# Fitting a nanobody to an aromatic strand

How does a binder hold a site that offers greasy rings, backbone hydrogen bonds and charges side by side? The target, an ATP synthase subunit from Ketogulonicigenium vulgare, presents a strand rich in tryptophan and phenylalanine, next to a loop where an acid and a base are neighbours. The structures and effects on binding described here are a prediction model's presumably reasonable guesses, and none is measured.

Target sequence: MWAGDGNRSLEVRVSFDRLYAYKPEVLLSLAAVDSAREQNLRYDLRVKDVDTNGFTIHFATWSDTRISLATVSWFAFGTAQ

Starting nanobody: QVQLVESGGGSVQAGGSLRLSCAASGSTLRNYVVGWFRQAPGKEREGVAALLPAFGTTYYADSVKGRFTVSLDNAKNTVYLQMNSLKPEDTALYYCAAVRFTVNQEVDDDSFDYWGQGTQVTVSA

The predicted pose of the binder on its target:
């Protein structure tokens, strides 16, 4: 996210270490972010593709925003298999 | 580290309401994921509701969604389960349970470390 301009996105897949019987609920939180001081910080953080095996973190930015680091924390809750 | 005591169970007719309490001692519940579970005779224990106090987030089983509400009173270190529109199938022994909250955590029915003794809820037709 540091380099470039315009619409940019990253997806990261997280695999669960435990077995859920049904897709769990997943919460995301931005725990840290390091962005350039001269541009506005813009981000969209979403959970995608939740299933019994994992979920995808979708992190997007746009315009002239520059992000060198983002740390995402998460929490999953569901029914055991 | 945390001790849990349920109360508020009893008998009620279908359509009635009860409020269960789960009083905690030894540690503040703000540091825990708190769940309500129930077990009917001859059946497996099932999760009913959960509360993540640090974020104020709640989760409900589909069978109770819209009828049950979980809440926390921080001053009393007590979690409540408000049960409305009760049905005979809600008859069970109800437990509160807790596990310490951490980030990047996967929680399910088997994750809970601390359990209360349970309180009986009986709903007659």
């Amino acid at each position: 996210m540091w380099a470039g301009d315009g619409n940019r996105s990253l997806e990261v897949r997280v695999s669960f270490d435990r077995l859920y019987a049904y897709k769990p609920e997943v919460l995301l939180s931005l725990a840290a972010v390091d962005s350039a001081r001269e541009q506005n910080l813009r981000y969209d953080l979403r959970v995608k593709d939740v299933d019994t095996n994992g979920f995808t973190i979708h992190f997007a930015t746009w315009s002239d925003t520059r992000i060198s680091l983002a740390t995402v924390s998460w929490f999953a809750f569901g029914t055991a298999q | 580290q945390v001790q849990l005591v349920e109360s508020g169970g009893g008998s009620v007719q279908a359509g009635g309401s009860l409020r269960l309490s789960c009083a905690a001692s030894g540690s503040t519940l703000r540091n825990y994921v708190v769940g309500w579970f129930r077990q009917a005779p001859g059946k497996e224990r099932e999760g009913v509701a959960a509360l993540l106090p640090a974020f104020g987030t709640t989760y409900y089983a589909d069978s109770v969604k819209g009828r049950f509400t979980v809440s926390l009173d921080n001053a009393k270190n007590t979690v409540y389960l408000q049960m409305n529109s009760l049905k005979p199938e809600d008859t069970a022994l109800y437990y509160c349970a807790a596990v310490r909250f951490t980030v990047n955590q996967e929680v399910d029915d088997d994750s809970f470390d601390y359990w209360g003794q349970g309180t009986q809820v009986t709903v007659s037709a």

Numbering is sequential along each chain and follows no antibody scheme. Residues belong to the binder unless marked as the target's.

At the start, CDR3 residues N104, Q105 and V107 pair their backbone with target W74, A76 and G78, while side chains from all three CDRs gather around target F75 and F77. Each trial is compared with the baseline, the best design so far.

## Trial 1: L to M at position 52, D to E at position 110

What happens when two side chains lengthen but keep their character?

Result: The pair is predicted to be neutral, and the baseline stays. In CDR2, M52 rests on target F75 as leucine does, and F55 joins it. In CDR3, E110 lies more fully against target A80. These extra contacts bring no evident advantage.

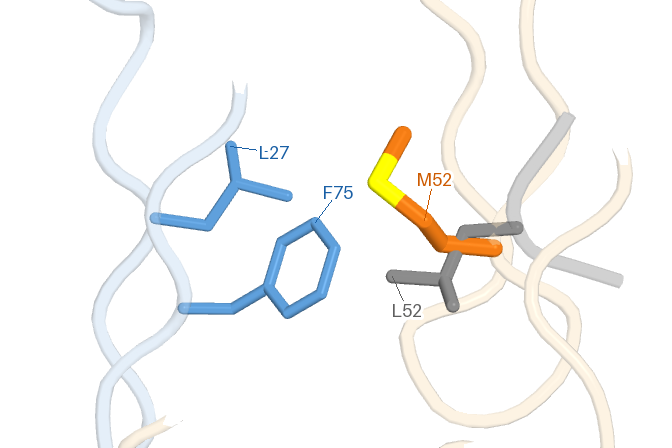
L to M at position 52 near target L27 and F75, with the old side chain gray, the new one orange and target residues blue. Here and below, any dashes link polar atoms that lie close in one sampled model; a bond that most other predictions lack is treated as absent in the text.

## Trial 2: V to F at position 107

How does an aromatic ring fare beside the target's own rings?

Result: The mutation is predicted to impair binding severely. V107 sits against target F75 and F77 while its backbone bonds to target Y20, A76 and G78. The variant cannot be placed reliably, but a backbone so tightly held plausibly leaves no room for a ring.

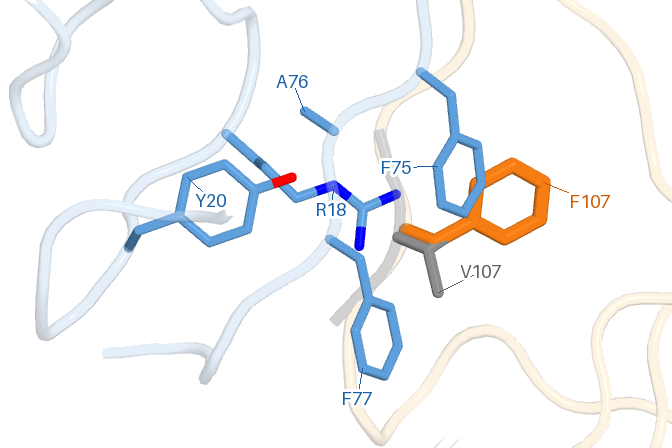
V to F at position 107, with target Y20, F75 and F77.

## Trial 3: Y to H at position 59, V to N at position 107, D to N at position 110

What follows from a smaller ring in CDR2 and two amides in CDR3?

Result: This design ranks far lower, and its pose is uncertain. In the baseline, Y59 and V107 both cover target F77, whereas D110 only grazes target A80. More polar side chains may suit that ring poorly, though no single mutation can be blamed.

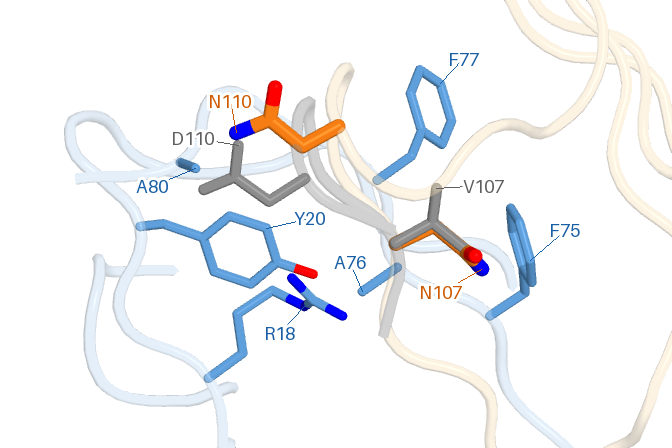
V to N at position 107 and D to N at position 110, with target F75, F77 and A80.

## Trial 4: D to F at position 108

What comes of trading a CDR3 charge for a ring?

Result: The trade is a predicted gain and becomes the baseline. D108 forms a salt bridge with target R18; F108 instead lies against target R18, L19, Y20 and A80. D110 takes over the salt bridge and D109 gains a backbone bond to target G78, although E106 and S111 each lose a hydrogen bond to the arginine. The benefit may come from the ring, the rearrangement or both.

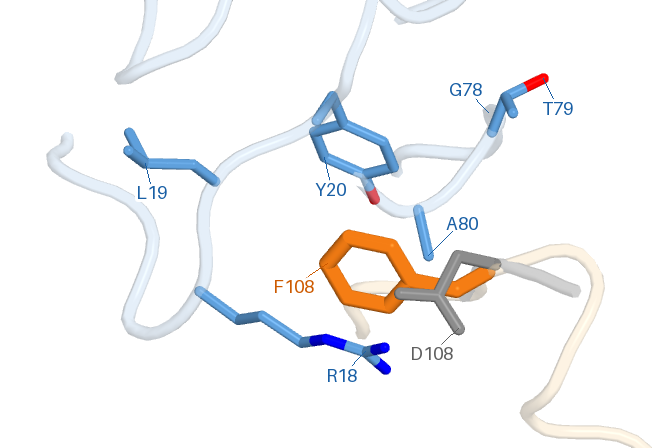
D to F at position 108, among target R18, L19, Y20 and A80.

## Trial 5: L to V at position 52, E to V at position 106, F to D at position 108

Suppose the aspartate returns along with two valines: which way does the design move?

Result: It is predicted to bind far worse. V52 still meets target F75, but V106 cannot make glutamate's hydrogen bonds to the backbone of target D17 and R18. D108 reclaims the salt bridge from D110, and D109 loses its bond to target G78. The missing bonds at position 106 are one plausible cause among several.

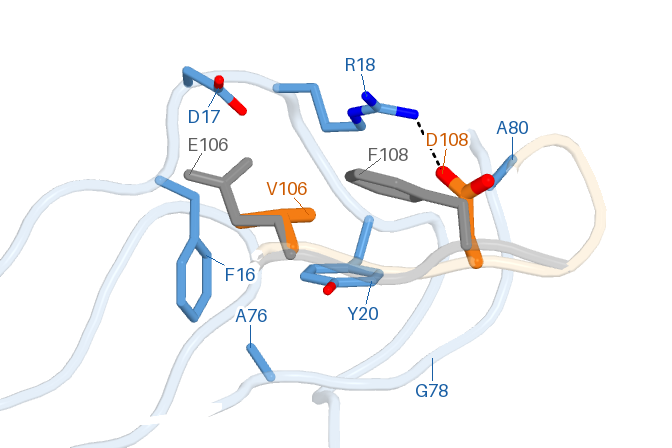
E to V at position 106 and F to D at position 108, near target D17, R18 and Y20.

## Trial 6: E to Q at position 106, F to D at position 108, D to N at position 110

And if the aspartate returns while two nearby acids become amides?

Result: The combination is predicted to improve binding, and all three mutations enter the baseline. Q106 keeps the hydrogen bonds to the backbone of target D17 and R18 without setting a negative charge beside target D17. D108 bridges to target R18 again, while N110 gives up that role and merely brushes target A80.

This design differs from the start only by the two amides, so together they account for its advantage over the start. Relief of charge repulsion is a reasonable inference.

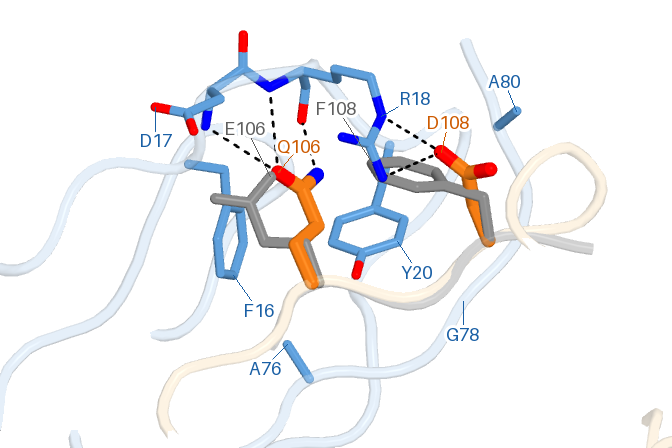
E to Q at position 106 and F to D at position 108, near target D17, R18 and Y20.

## Trial 7: F to Y at position 101, V to P at position 103

What do a hydroxyl and a proline do early in CDR3?

Result: The design ranks higher and is the new baseline. Y101 keeps the contact with target F75, which Y59 now also reaches. P103 only skims target S73 and W74, where valine rests against the serine. Proline may steady the loop, but the contacts do not settle which mutation helps.

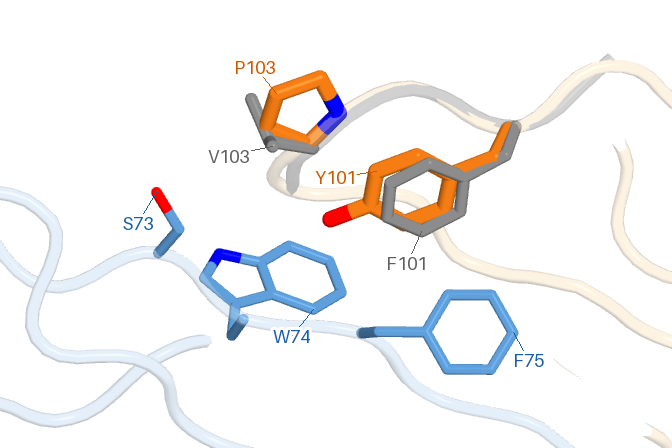
F to Y at position 101 and V to P at position 103, beside target S73, W74 and F75.

## Trial 8: Y to F at position 101, N to Y at position 104, N to Y at position 110

What if that hydroxyl goes and two asparagines become tyrosines?

Result: A large predicted loss follows. F101 still meets target F75, and Y110 leans on target A80. Y104 preserves backbone pairing with target W74 but loses asparagine's side-chain hydrogen bond to that residue's backbone. That bond may matter, although the companion mutations cloud the test.

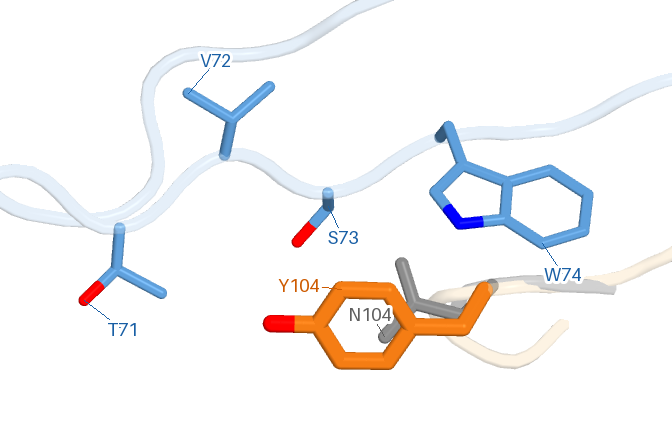
N to Y at position 104, beside target S73 and W74.

## Trial 9: N to I at position 104, F to T at position 112

How does CDR3 respond when one position turns greasy and another turns polar?

Result: The pair is predicted to be strongly deleterious. No trustworthy pose emerges, so we reason from the baseline. Isoleucine cannot supply the side-chain bond to target W74, and threonine probably covers target F77 less well than F112 does.

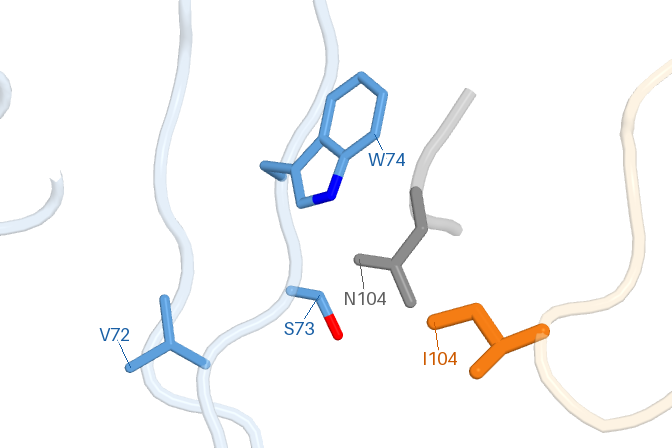
N to I at position 104 near target S73 and W74, with the variant laid onto the baseline's pose.

## Trial 10: D to P at position 109

What does a proline do later in CDR3?

Result: This mutation is predicted to impair binding. D109 rests against target T79 and hydrogen-bonds to the backbone of target A80. P109 hardly reaches either, so the lost bond and looser fit are likely costs.

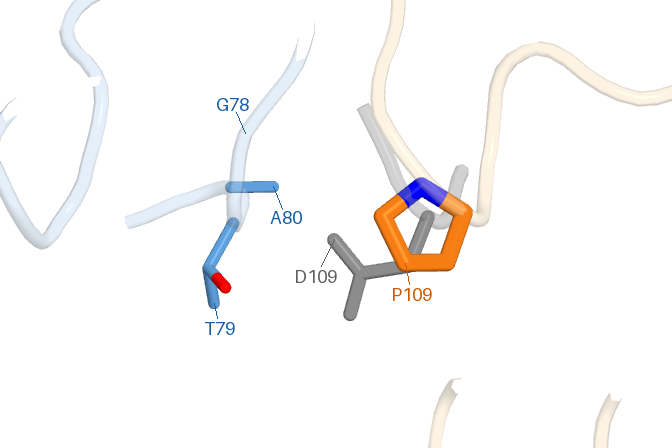
D to P at position 109, beside target G78, T79 and A80.

## Trial 11: T to V at position 57, Y to F at position 59, D to E at position 109

Does it matter if CDR2 sheds two hydroxyls and a CDR3 acid lengthens?

Result: The design ranks about the same, leaving the baseline unchanged. V57 settles against target L27, F59 keeps tyrosine's partners, and E109 retains the bond to target A80. Preserving the ring and that bond may explain the tolerance.

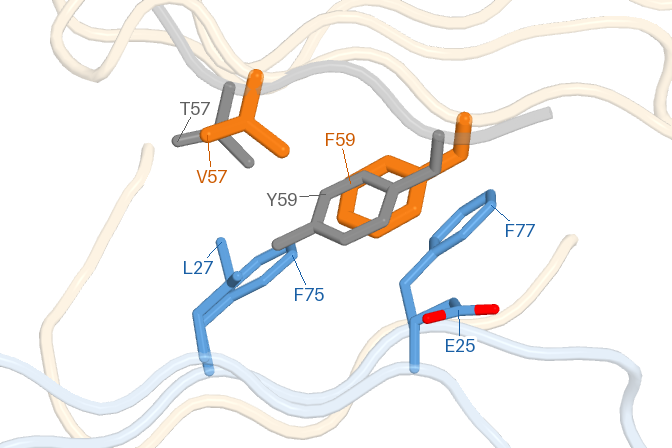
T to V at position 57 and Y to F at position 59, with target E25, L27, F75 and F77.

## Trial 12: A to R at position 50, L to T at position 52

How do a charge and a hydroxyl fare at two nonpolar CDR2 positions?

Result: The variant is predicted to bind far worse, and its placement is unresolved. A50 and L52 lie against target F77 and F75, respectively. Arginine may crowd the first ring or bury a charge, while threonine offers the second less nonpolar surface.

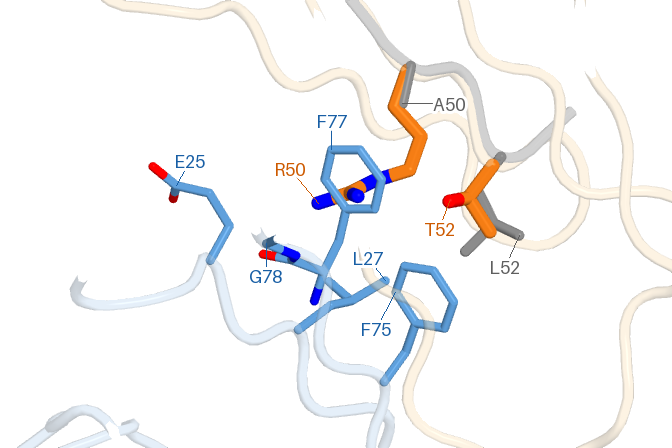
A to R at position 50 and L to T at position 52 near target F75 and F77, with the variant laid onto the baseline's pose.

## Trial 13: Y to F at position 101, Q to E at position 106

What happens when these two positions return to their starting residues?

Result: The design ranks far lower. F101 keeps its contact with target F75, though Y59 loses its own. E106 retains the hydrogen bonds and even adds a salt bridge to target R18, but again brings a like charge close to target D17. Repulsion may outweigh the new bridge, although the missing hydroxyl at position 101 could also contribute.

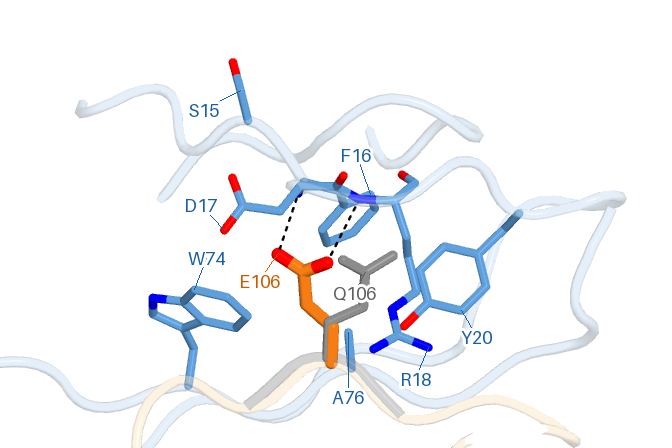
Q to E at position 106, among target F16, D17, R18 and W74.

## Trial 14: Y to E at position 59

What is the effect of replacing a CDR2 ring with an acid?

Result: It is a predicted loss. Y59 spans target E25, F75 and F77. E59 no longer reaches target F75 and puts its charge near target E25, while F112 loses contact with target F77. Repulsion and thinner coverage of the rings probably both count.

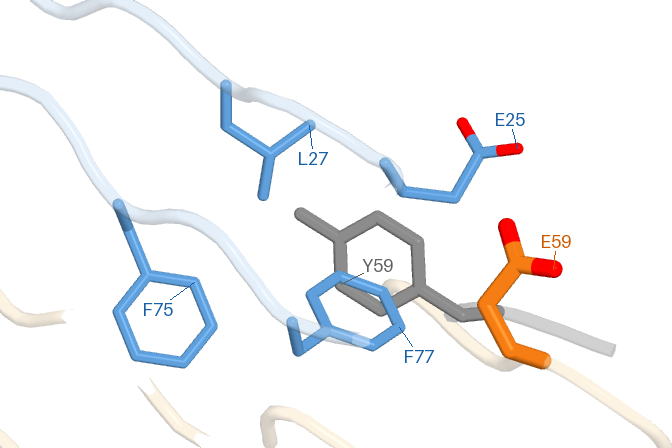
Y to E at position 59, with target E25, F75 and F77.

## Trial 15: L to F at position 52, N to E at position 104, D to Y at position 109

Where do two new rings and a relocated acid take the design?

Result: Together they are predicted to impair binding greatly. The original residues engage target F75, W74 and A80, respectively, so three parts of the interface change at once. Without a dependable pose, contacts cannot identify the cause.

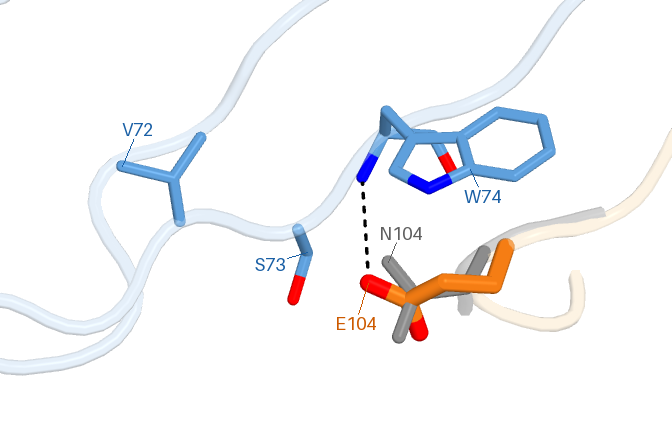
N to E at position 104, beside target V72, S73 and W74.

## Trial 16: N to L at position 104

What if the only mutation swaps this amide for a hydrocarbon of similar size?

Result: Leucine is predicted to be strongly deleterious. L104 keeps the backbone pairing and lies against target S73 and W74, but the side-chain bond to the backbone of target W74 disappears. Small shifts occur elsewhere, including Y59 leaving target F75. This trial isolates position 104 and suggests that its amide matters, consistent with the designs carrying tyrosine, isoleucine or glutamate there.

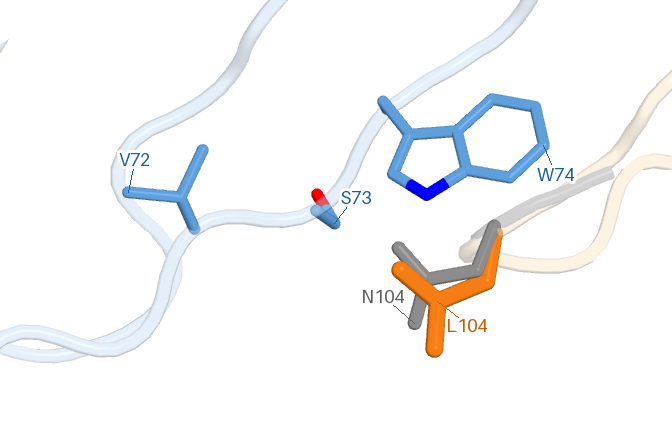
N to L at position 104, beside target V72, S73 and W74.

## Trial 17: L to Y at position 52, Q to V at position 105, D to P at position 109

How do a ring, a branched side chain and a proline combine?

Result: They bring a large predicted loss, with no clear binding arrangement. In the baseline, Q105 pairs with the backbone of target W74 and A76 and, like L52, touches target F75. The proline already ranks lower alone; the shares of the other mutations remain unknown.

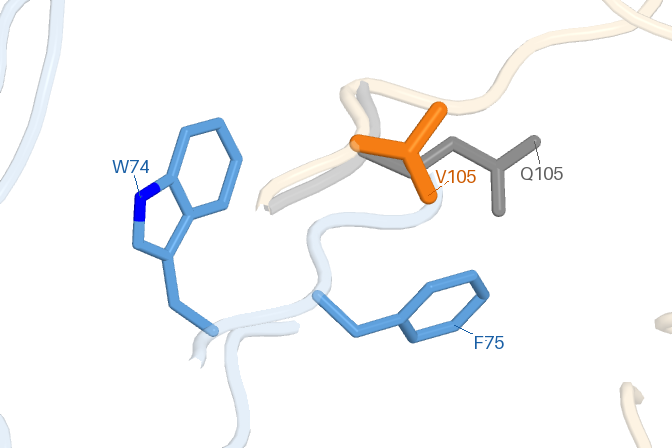
Q to V at position 105, beside target W74 and F75.

## Trial 18: T to K at position 57, D to S at position 108, S to D at position 111

What happens when an acid moves along CDR3 and CDR2 acquires a lysine?

Result: This design is predicted to bind worse. K57 reaches target L27, S108 keeps contact with target A80, and the salt bridge to target R18 passes to D111. Y59 also leaves target F75. The bridge's geometry may matter, but the lysine's effect cannot be separated out.

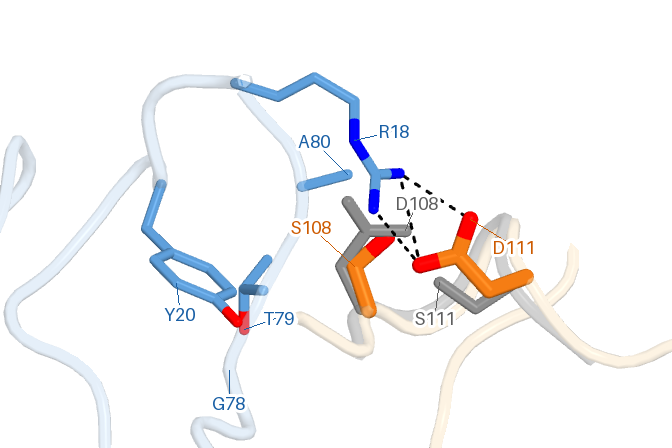
D to S at position 108 and S to D at position 111, near target R18, Y20 and A80.

## The final design

The best design is the baseline from trial 7, which ranks far higher than the start and has a moderately confident predicted interface. It carries F to Y at position 101, V to P at position 103, E to Q at position 106 and D to N at position 110.

Final sequence: QVQLVESGGGSVQAGGSLRLSCAASGSTLRNYVVGWFRQAPGKEREGVAALLPAFGTTYYADSVKGRFTVSLDNAKNTVYLQMNSLKPEDTALYYCAAVRYTPNQQVDDNSFDYWGQGTQVTVSA

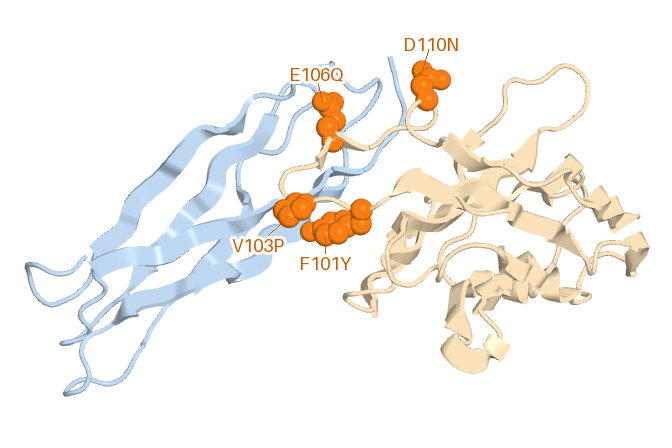
The whole final complex, with the target pale blue, the binder pale orange and side chains that differ from the start as orange spheres.

## What does this target want from a binder?

The predictions favor a CDR3 that pairs its backbone with target W74, A76 and G78. Single mutations support asparagine at position 104, whose side chain adds a hydrogen bond, and compact valine at position 107.

Around target F75 and F77, they favor nonpolar cover from V33, A50, L52 and F112, with rings at positions 59 and 101. Tyrosine or phenylalanine appears acceptable at 59, while Y101 and P103 are supported as a pair.

Beside target D17 and R18, they favor a neutral hydrogen-bonding Q106, together with N110. Position 108 can offer an aspartate for a salt bridge or, in the starting background, a phenylalanine for packing. Position 109 suits aspartate or glutamate, both able to bond to the backbone of target A80.

The predictions argue against acids near target D17 or E25, bulk at position 107, proline at 109, the pairing of arginine at 50 with threonine at 52, and giving up the amide at 104.